Antibody Fv variants against a HicB-like antitoxin

The target is a HicB-like antitoxin domain-containing protein from Rhodospirillales: MNYTYAVVIETDDLGGFSAFFPDLPGCVGAGDSVEACFQDALDALALHLAGMIEDGDSLPAPTPLSDVEVDPDIQVAAILLASVPVTGRTMRVNITMDATLVAAIDGVTSNRSAWLADAALRALRSNR

The starting Fv, numbered sequentially along its heavy (H:) and light (L:) chains: VH: EVQLQQSGPELVKPGASVKISCKASGYTFTSHYMNWVKQSHGKNLEWIGLINPNSGKARYNQKFKGKATLTVDKSSRTAYMELLSLTSEDSAVYYCARNDGRYNAMDVWGAGTTVTVSS VL: DIQMTQTTSSLSASLGDRVTISCRASQDIRKNLHWYQQKPDGTVNLLIFYTDKLHSGVPSRFSGSGSGTDYSLTISNLEQEDIATYFCQQARFLPFTFGGGTKLEIK

Predicted complex (target, then binder):
Amino acid sequence: MNYTYAVVIETDDLGGFSAFFPDLPGCVGAGDSVEACFQDALDALALHLAGMIEDGDSLPAPTPLSDVEVDPDIQVAAILLASVPVTGRTMRVNITMDATLVAAIDGVTSNRSAWLADAALRALRSNR
Amino acid sequence: EVQLQQSGPELVKPGASVKISCKASGYTFTSHYMNWVKQSHGKNLEWIGLINPNSGKARYNQKFKGKATLTVDKSSRTAYMELLSLTSEDSAVYYCARNDGRYNAMDVWGAGTTVTVSS
Amino acid sequence: DIQMTQTTSSLSASLGDRVTISCRASQDIRKNLHWYQQKPDGTVNLLIFYTDKLHSGVPSRFSGSGSGTDYSLTISNLEQEDIATYFCQQARFLPFTFGGGTKLEIK
């Protein structure tokens, strides 16, 4: 799954760059250019989210980019959207469903498991 | 039980190198940064750097660039730190410590590896 | 680099006392501050993370507070097992940096 969070890239006083995520305290990046710092921030974000998922933590809702507020003392170089894949392990599950519903699903997909996983994800996003 | 098991003490000569290890157990090794921390004179703690065990990419405190090299072996769930061109200033206790998944707090520490550089 | 200062290098107190250990950052660290306990045998444990969040298994007599540049660790009802050195650490900027430590002794 892809997860997207705003990242703020600030200039440090030594000619380098630092990144932080308003929604993810402690997730940080660094680099000698905006581009290098951003790539480092993507790597940090992927690992940070993977660690949170393993620990069973809820992922915070991302702040919309337009709502990001930055302390005026910060020398902002960029505010960007960072989007990373976080691979969950698949696990085998056994479920019981109405046979007519199963047949309807099979009528629109050749991969029942993938269809159900996608449908569950859409339902979770809609119902929150 | 999350555990970090560090290699035993090292007595080394000036100018040599040493590689110390930190074997992880009880969690998914590739899901947490591994930090290395130096403690001089039983007092001062200095962050050396961290490594992403999934990508193998390391970040270093500028003070330790050229001194320390961080690597991992995923198959053995082991992190390594190599110290180069040793001097008496490198004599210290070295800890590995993993990050938590939320706040970059070092929530599990190894017992430390004492490195003694003597002429 | 962010300098972390613990002005009290050692502290002596009695069992049952309430003690407060201070930590100051050279820049605003936005509550990205952690507290560690190092026992006399060298064992290091996380106590408090993100200023005031208690790590799993840590007694509730430990608490943290602060914001901006000024932070503190409070130990209520001091017990013998609290003999240790306490370090603060900031996690806002790389490199991560530690305070110089405060050694707690029991009279």

Every structure and binding effect here is computed, and none is measured.

Predicted binding by the H:N52Y + L:R30H variant trails that of the starting design. Originally H:Asn52 packs on target Leu47, while L:Arg30 only grazes target Asp71. The variant has no reliable pose, so its new contacts are unknown. Tyrosine may be too bulky beside Leu47, but the swaps cannot be separated. The starting design remains the incumbent.

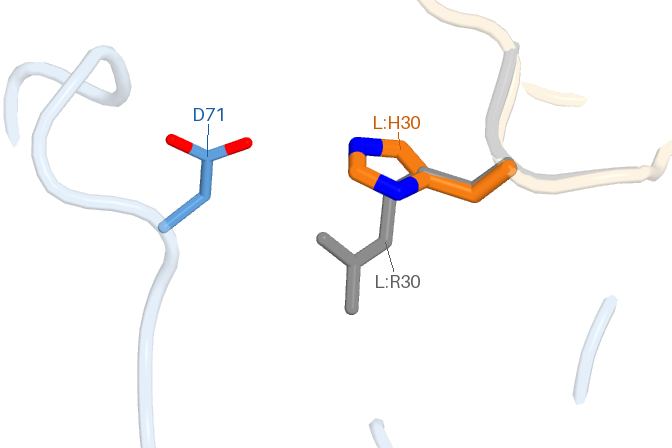
L:R30H near target Asp71, overlaid on the earlier pose, with the old side chain gray, the new one orange and target residues blue. Here and below, any dashes link polar atoms that lie close in one sampled model; a bond that most other predictions lack is treated as absent in the text.

Entry for the H:T30I + H:Y103K variant. Predicted verdict: impaired binder. In the incumbent, H:Thr30 hardly reaches target Leu47, and H:Tyr103 rests on target Pro25. No dependable pose emerges. Aromatic rings pack well against proline, and a flexible, charged lysine is probably a poor substitute, though either swap could be responsible. Both are dropped.

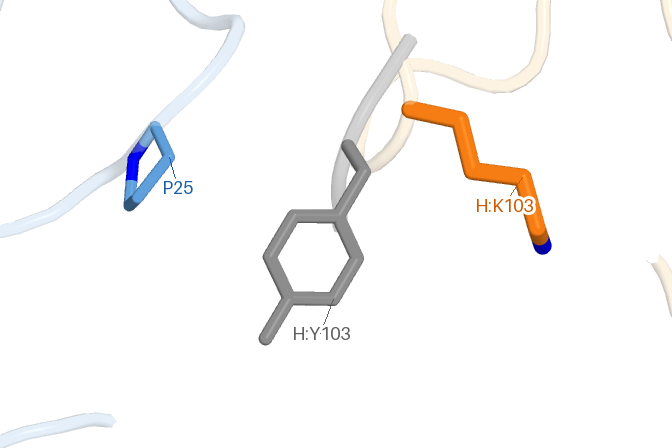
H:Y103K beside target Pro25.

The H:G101Q variant is assessed next, and its predicted binding is weaker than the incumbent's. In CDR-H3, the backbone of H:Gly101 hydrogen-bonds to target Asp55. Glutamine instead packs on target Leu47 and His48 and makes a backbone hydrogen bond to His48, while H:Asp100 now lies near Asp55, a like charge. Making room for a side chain appears to cost more than the packing returns. Glycine stays.

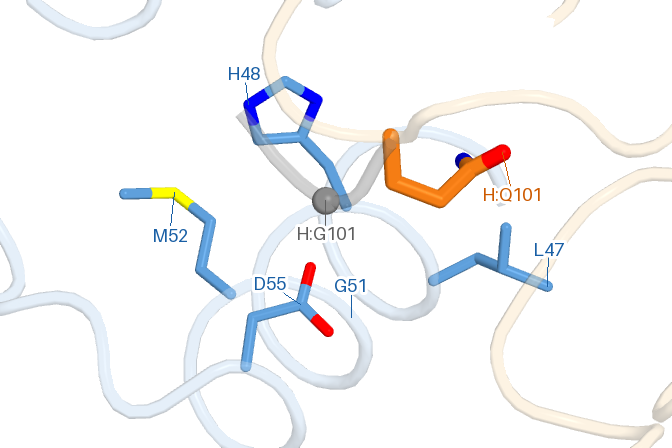
H:G101Q with target Leu47, His48, Gly51, Met52 and Asp55.

The modelled interface after H:R102K + L:F93P is plausibly much less stable. H:Arg102 normally packs on target Met52 and Asp57, with its backbone bonded to target His48, and L:Phe93 lies on target Glu10 and Ser18. The variant cannot be placed with confidence. Lysine keeps the charge but lacks arginine's flat guanidinium, while proline removes an aromatic ring and constrains CDR-L3. Either could matter, and neither is kept.

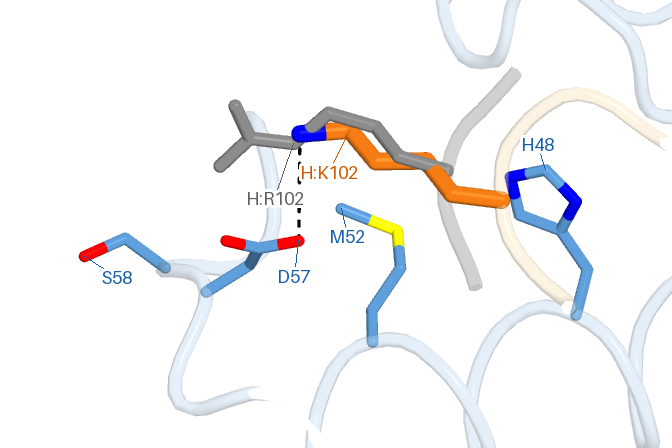
H:R102K with target His48, Met52, Asp57 and Ser58.

Predicted binding by the H:T28I + H:R59H variant far surpasses that of the incumbent. H:Thr28 hydrogen-bonds to target Glu54 and Arg89; isoleucine keeps the backbone bond to Glu54 and packs on both residues, whose side chains offer nonpolar stems. H:Arg59 forms a salt bridge with target Asp40, whereas histidine only brushes Asp40 and target Ala30, and H:Lys57 takes over the bridge. H:Gly101 also gains a backbone bond to target His48, and H:Ser31 loses its hydrogen bond to Glu54. The Fv may be settling into a better fit, though neither swap can be credited alone. This variant becomes the incumbent.

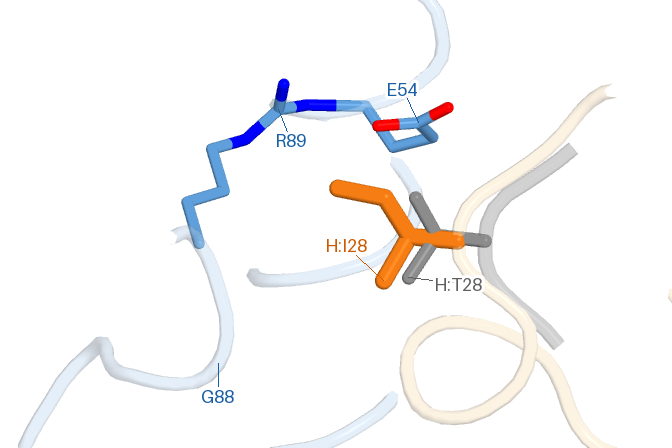
H:T28I with target Glu54, Gly88 and Arg89.

Entry for the L:N32H variant. Predicted verdict: severely impaired binder. L:Asn32 in CDR-L1 hydrogen-bonds to the backbone of target Gly26, and with histidine there is no trustworthy pose. A bond to a main chain demands precise reach and angle, which the small amide seems to supply and the ring may not. Asparagine stays.

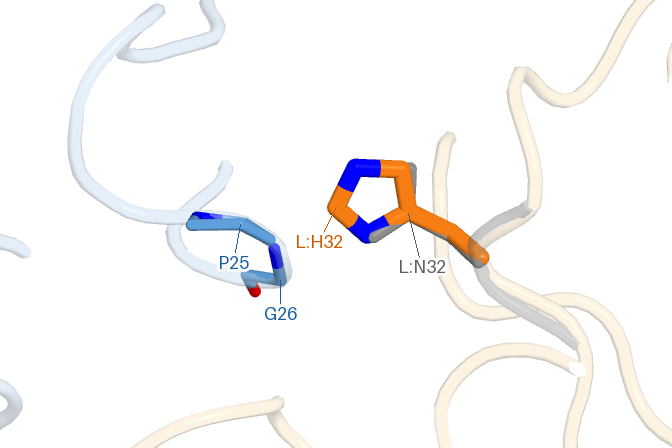
L:N32H near target Pro25 and Gly26, overlaid on the earlier pose.

For the H:H32Y + H:H59R variant, computed binding is far weaker than the incumbent's. H:His32 packs on target Gly51 and hydrogen-bonds to target Asp55; tyrosine does both and adds packing on Asp55 and target Glu54. The restored H:Arg59 regains its salt bridge with target Asp40. Elsewhere, however, H:Ile28 leaves target Arg89, H:Gly101 loses its backbone bond to Asp55, and L:Leu94 comes off target Val28. Attractive local contacts seem to come at the expense of the wider fit. The pair is dropped.

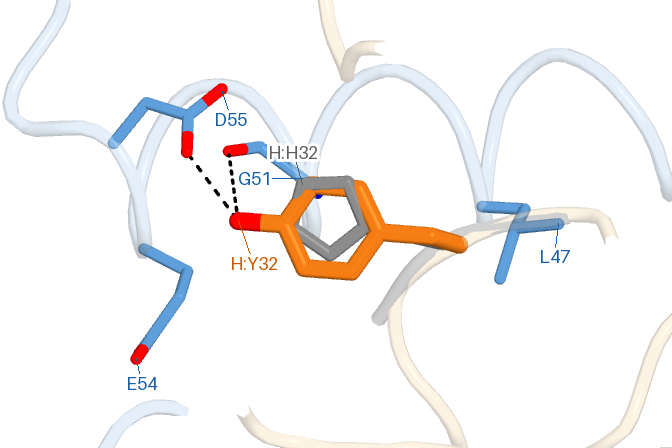
H:H32Y with target Leu47, Gly51, Glu54 and Asp55.

After H:S31R + L:F93G, the predicted interface is plausibly far less stable. H:Ser31 sits against Ala50 on the target helix, and L:Phe93 covers target Glu10 and Ser18. The variant's pose is unresolved. Arginine may crowd the helix, while glycine gives up all side-chain packing and may loosen CDR-L3. The incumbent is unchanged.

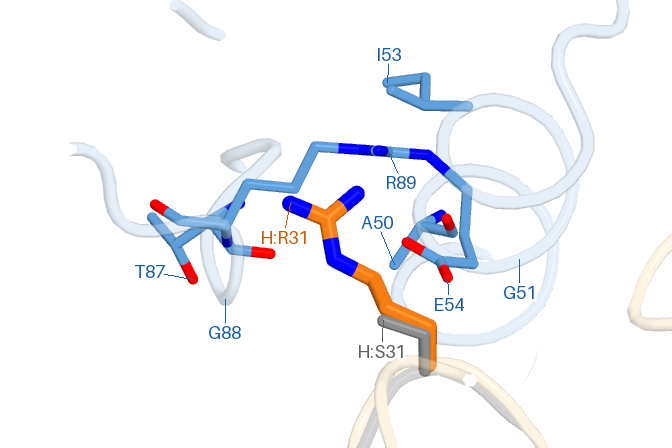
H:S31R near target Ala50, Gly51, Glu54 and Arg89, overlaid on the earlier pose.

Predicted binding by the H:S31L variant falls far behind that of the incumbent. This swap alone removes the serine lying on target Ala50, and again no convincing pose results. Leucine is nonpolar and arginine charged, but both are much larger than serine, so limited room is the likeliest common explanation. Serine stays.

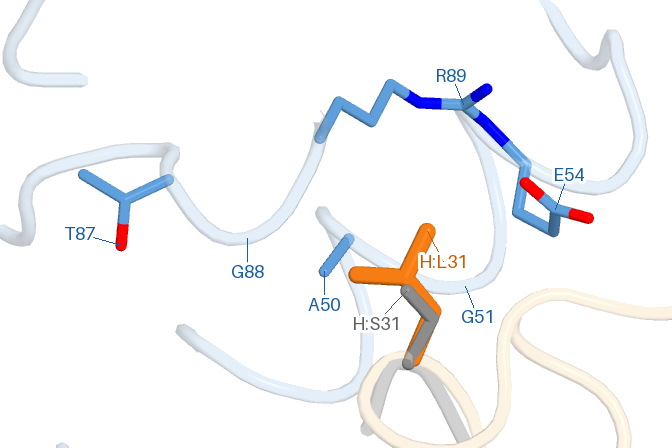
H:S31L near target Ala50, Gly51 and Glu54, overlaid on the earlier pose.

Entry for the H:H32Y + L:N32G variant. Predicted verdict: greatly impaired binder. The swaps replace H:His32, which contacts target Gly51 and Asp55, and L:Asn32, which bonds to the target Gly26 backbone. The complex is too uncertain to read. Glycine cannot make the amide's bond, so the result fits a need for asparagine, although the tyrosine's share is unknown. Neither swap is carried forward.

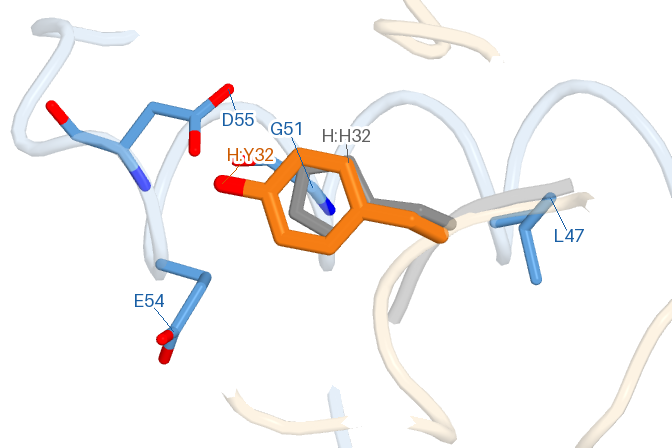
H:H32Y near target Leu47, Gly51, Glu54 and Asp55, overlaid on the earlier pose.

The H:H32Y + L:K53L variant is assessed here, and its predicted binding is stronger than the incumbent's. H:Tyr32 preserves histidine's packing on target Gly51 and hydrogen bond to target Asp55, and also packs on Asp55. A glycine leaves a flat patch on a helix, well suited to a ring. H:Asn52 gains a hydrogen bond to target Asp43. Neither lysine nor leucine at L:53 touches the target steadily, so contacts reveal no role for that swap, and credit stays with the pair. Tyrosine is evidently tolerable in this setting, which casts suspicion on its earlier partners, H:H59R and L:N32G. This variant is the new incumbent.

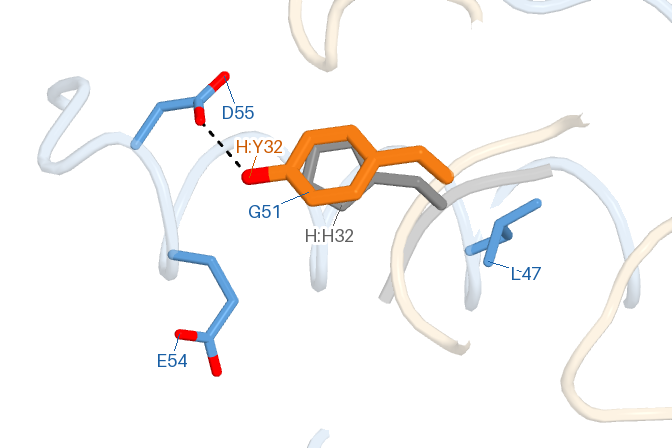
H:H32Y with target Leu47, Gly51, Glu54 and Asp55.

The modelled interface after H:G101R is plausibly much less stable. H:Gly101 uses its backbone to bond with target His48 and Asp55, and the arginine variant yields no credible pose. A positive charge might seem suited to Asp55, but together with the glutamine result this suggests that the loop needs glycine's small size or backbone freedom to approach the helix. The swap is dropped.

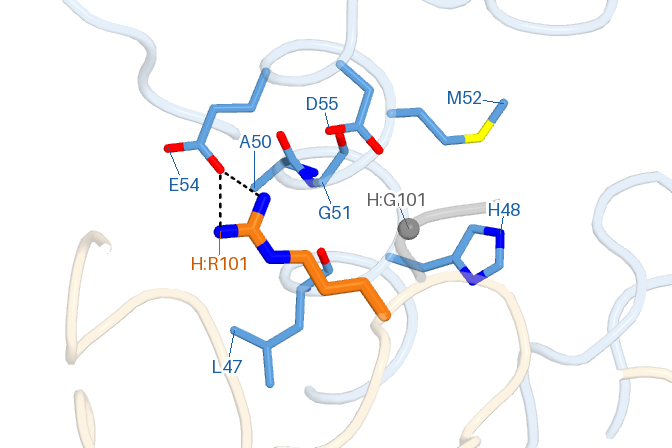
H:G101R with target Leu47, His48, Gly51, Met52 and Asp55.

Predicted binding by the H:Y33R + L:F96L variant lags far behind that of the incumbent. H:Tyr33 packs on target Leu47 and L:Phe96 on target Val28, each an aromatic ring against a nonpolar side chain. The new contacts cannot be established. Arginine brings charge to a hydrophobic spot and leucine offers less surface, so either may undermine the packing. Both rings stay.

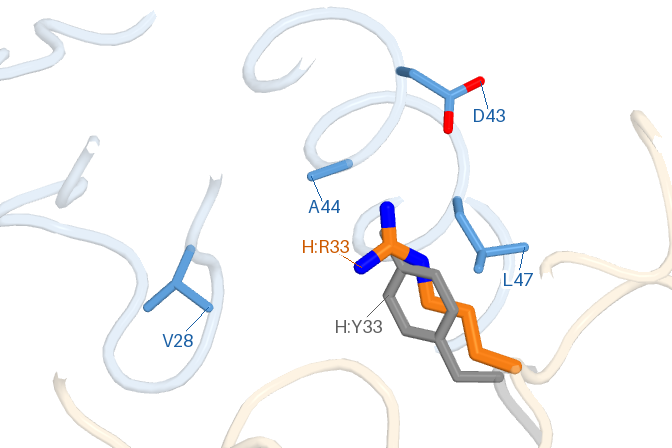
H:Y33R near target Val28, Asp43, Ala44 and Leu47, overlaid on the earlier pose.

Entry for the H:T30F + H:Y33V variant. Predicted verdict: badly impaired binder. Both positions face target Leu47, H:Thr30 marginally and H:Tyr33 closely, and the variant has no well-defined pose. Valine may be too short to replace tyrosine, and a ring at H:30 apparently does not compensate; it could even interfere. The incumbent stands.

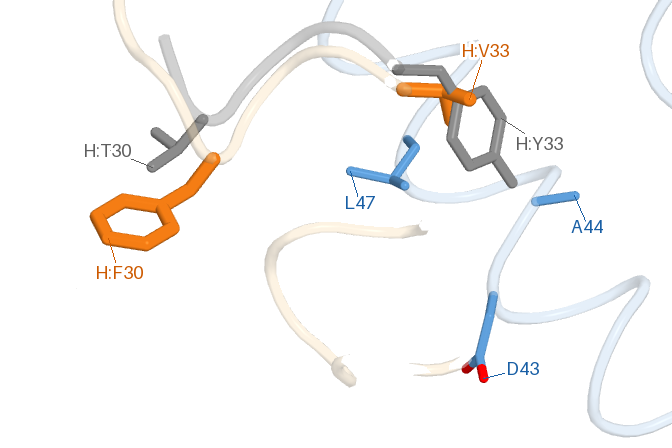
H:T30F + H:Y33V with target Asp43, Ala44 and Leu47.

With the H:N52V variant, computed binding is much weaker than the incumbent's. H:Asn52 in CDR-H2 both packs on target Leu47 and hydrogen-bonds to target Asp43. Valine is similar in size but branched and unable to make that bond, and its pose is uncertain. With the earlier tyrosine variant, this suggests that the position prefers a compact polar side chain. Asparagine stays.

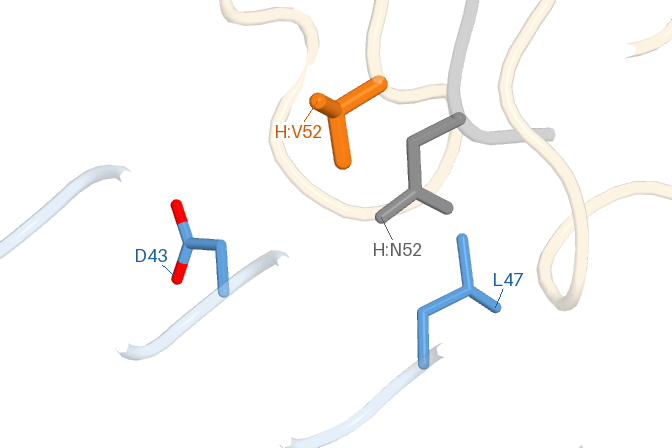
H:N52V with target Asp43 and Leu47.

The predicted interface after L:L94Y is plausibly more stable. L:Leu94 in CDR-L3 packs on target Val28 and Ala30; tyrosine keeps both and also covers target Gly29 between them. Its broad ring probably suits the exposed backbone of this strand. L:Arg30 also gains a salt bridge with target Glu10, which may contribute. The swap is kept.

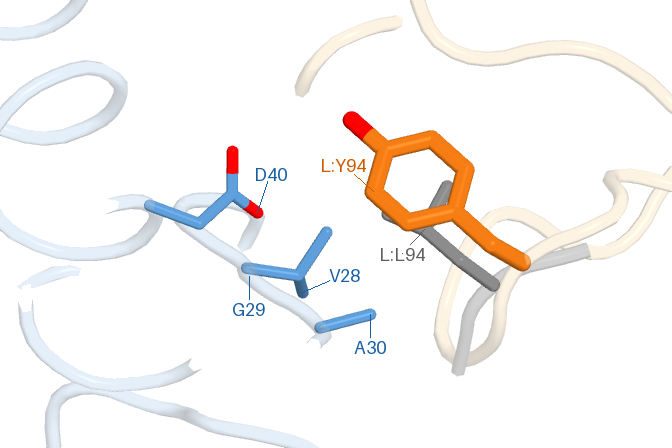
L:L94Y with target Val28, Gly29, Ala30 and Asp40.

This last incumbent is the best design overall. It carries H:T28I + H:H32Y + H:R59H + L:K53L + L:L94Y, has a confidently modelled interface, and is predicted to bind far better than the starting Fv.

Final sequences: VH: EVQLQQSGPELVKPGASVKISCKASGYIFTSYYMNWVKQSHGKNLEWIGLINPNSGKAHYNQKFKGKATLTVDKSSRTAYMELLSLTSEDSAVYYCARNDGRYNAMDVWGAGTTVTVSS VL: DIQMTQTTSSLSASLGDRVTISCRASQDIRKNLHWYQQKPDGTVNLLIFYTDLLHSGVPSRFSGSGSGTDYSLTISNLEQEDIATYFCQQARFYPFTFGGGTKLEIK

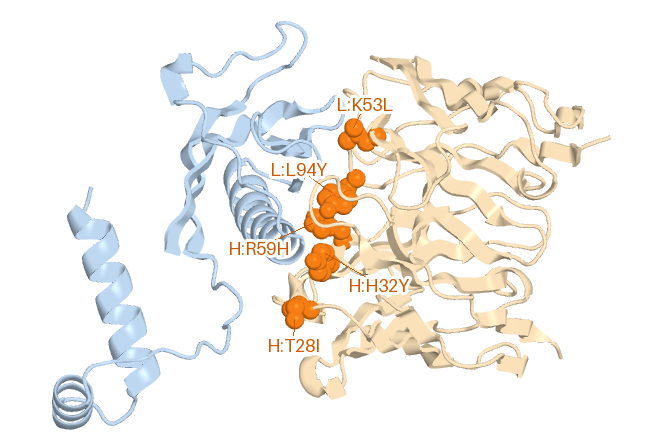
The final complex, with the target pale blue, the binder pale orange and side chains that differ from the start as orange spheres.

On this target, the predictions favor aromatic rings over nonpolar and glycine patches: H:Tyr33 on Leu47, H:Tyr32 on Gly51, H:Tyr103 and L:Tyr50 on Pro25, and L:Tyr94 and L:Phe96 on the strand beginning at Val28. L:Phe93 adds packing on target Ser18, and H:Ile28 on target Glu54. Among the retained swaps, only the tyrosine at L:94 is supported in isolation.

Around this packing, the target's acidic residues take polar or basic partners. In the final model, Asp40 pairs with H:Lys57 and H:His59, Asp43 with H:Asn52 and H:Ser55, Asp55 with H:Tyr32, Asp57 with H:Arg102, and Glu10 with L:Arg30 and L:Arg92. L:Asp28 remains near target Asp71, a possible repulsion left untested.

The predictions also favor compact residues where the proteins approach closely: H:Gly101 at target His48, H:Ser31 at target Ala50, and L:Asn32 at the target Gly26 backbone. They argue against adding bulk at those positions or removing the amide of H:Asn52 and, less directly, against giving up the aromatic rings or restoring arginine at H:59 merely for its salt bridge.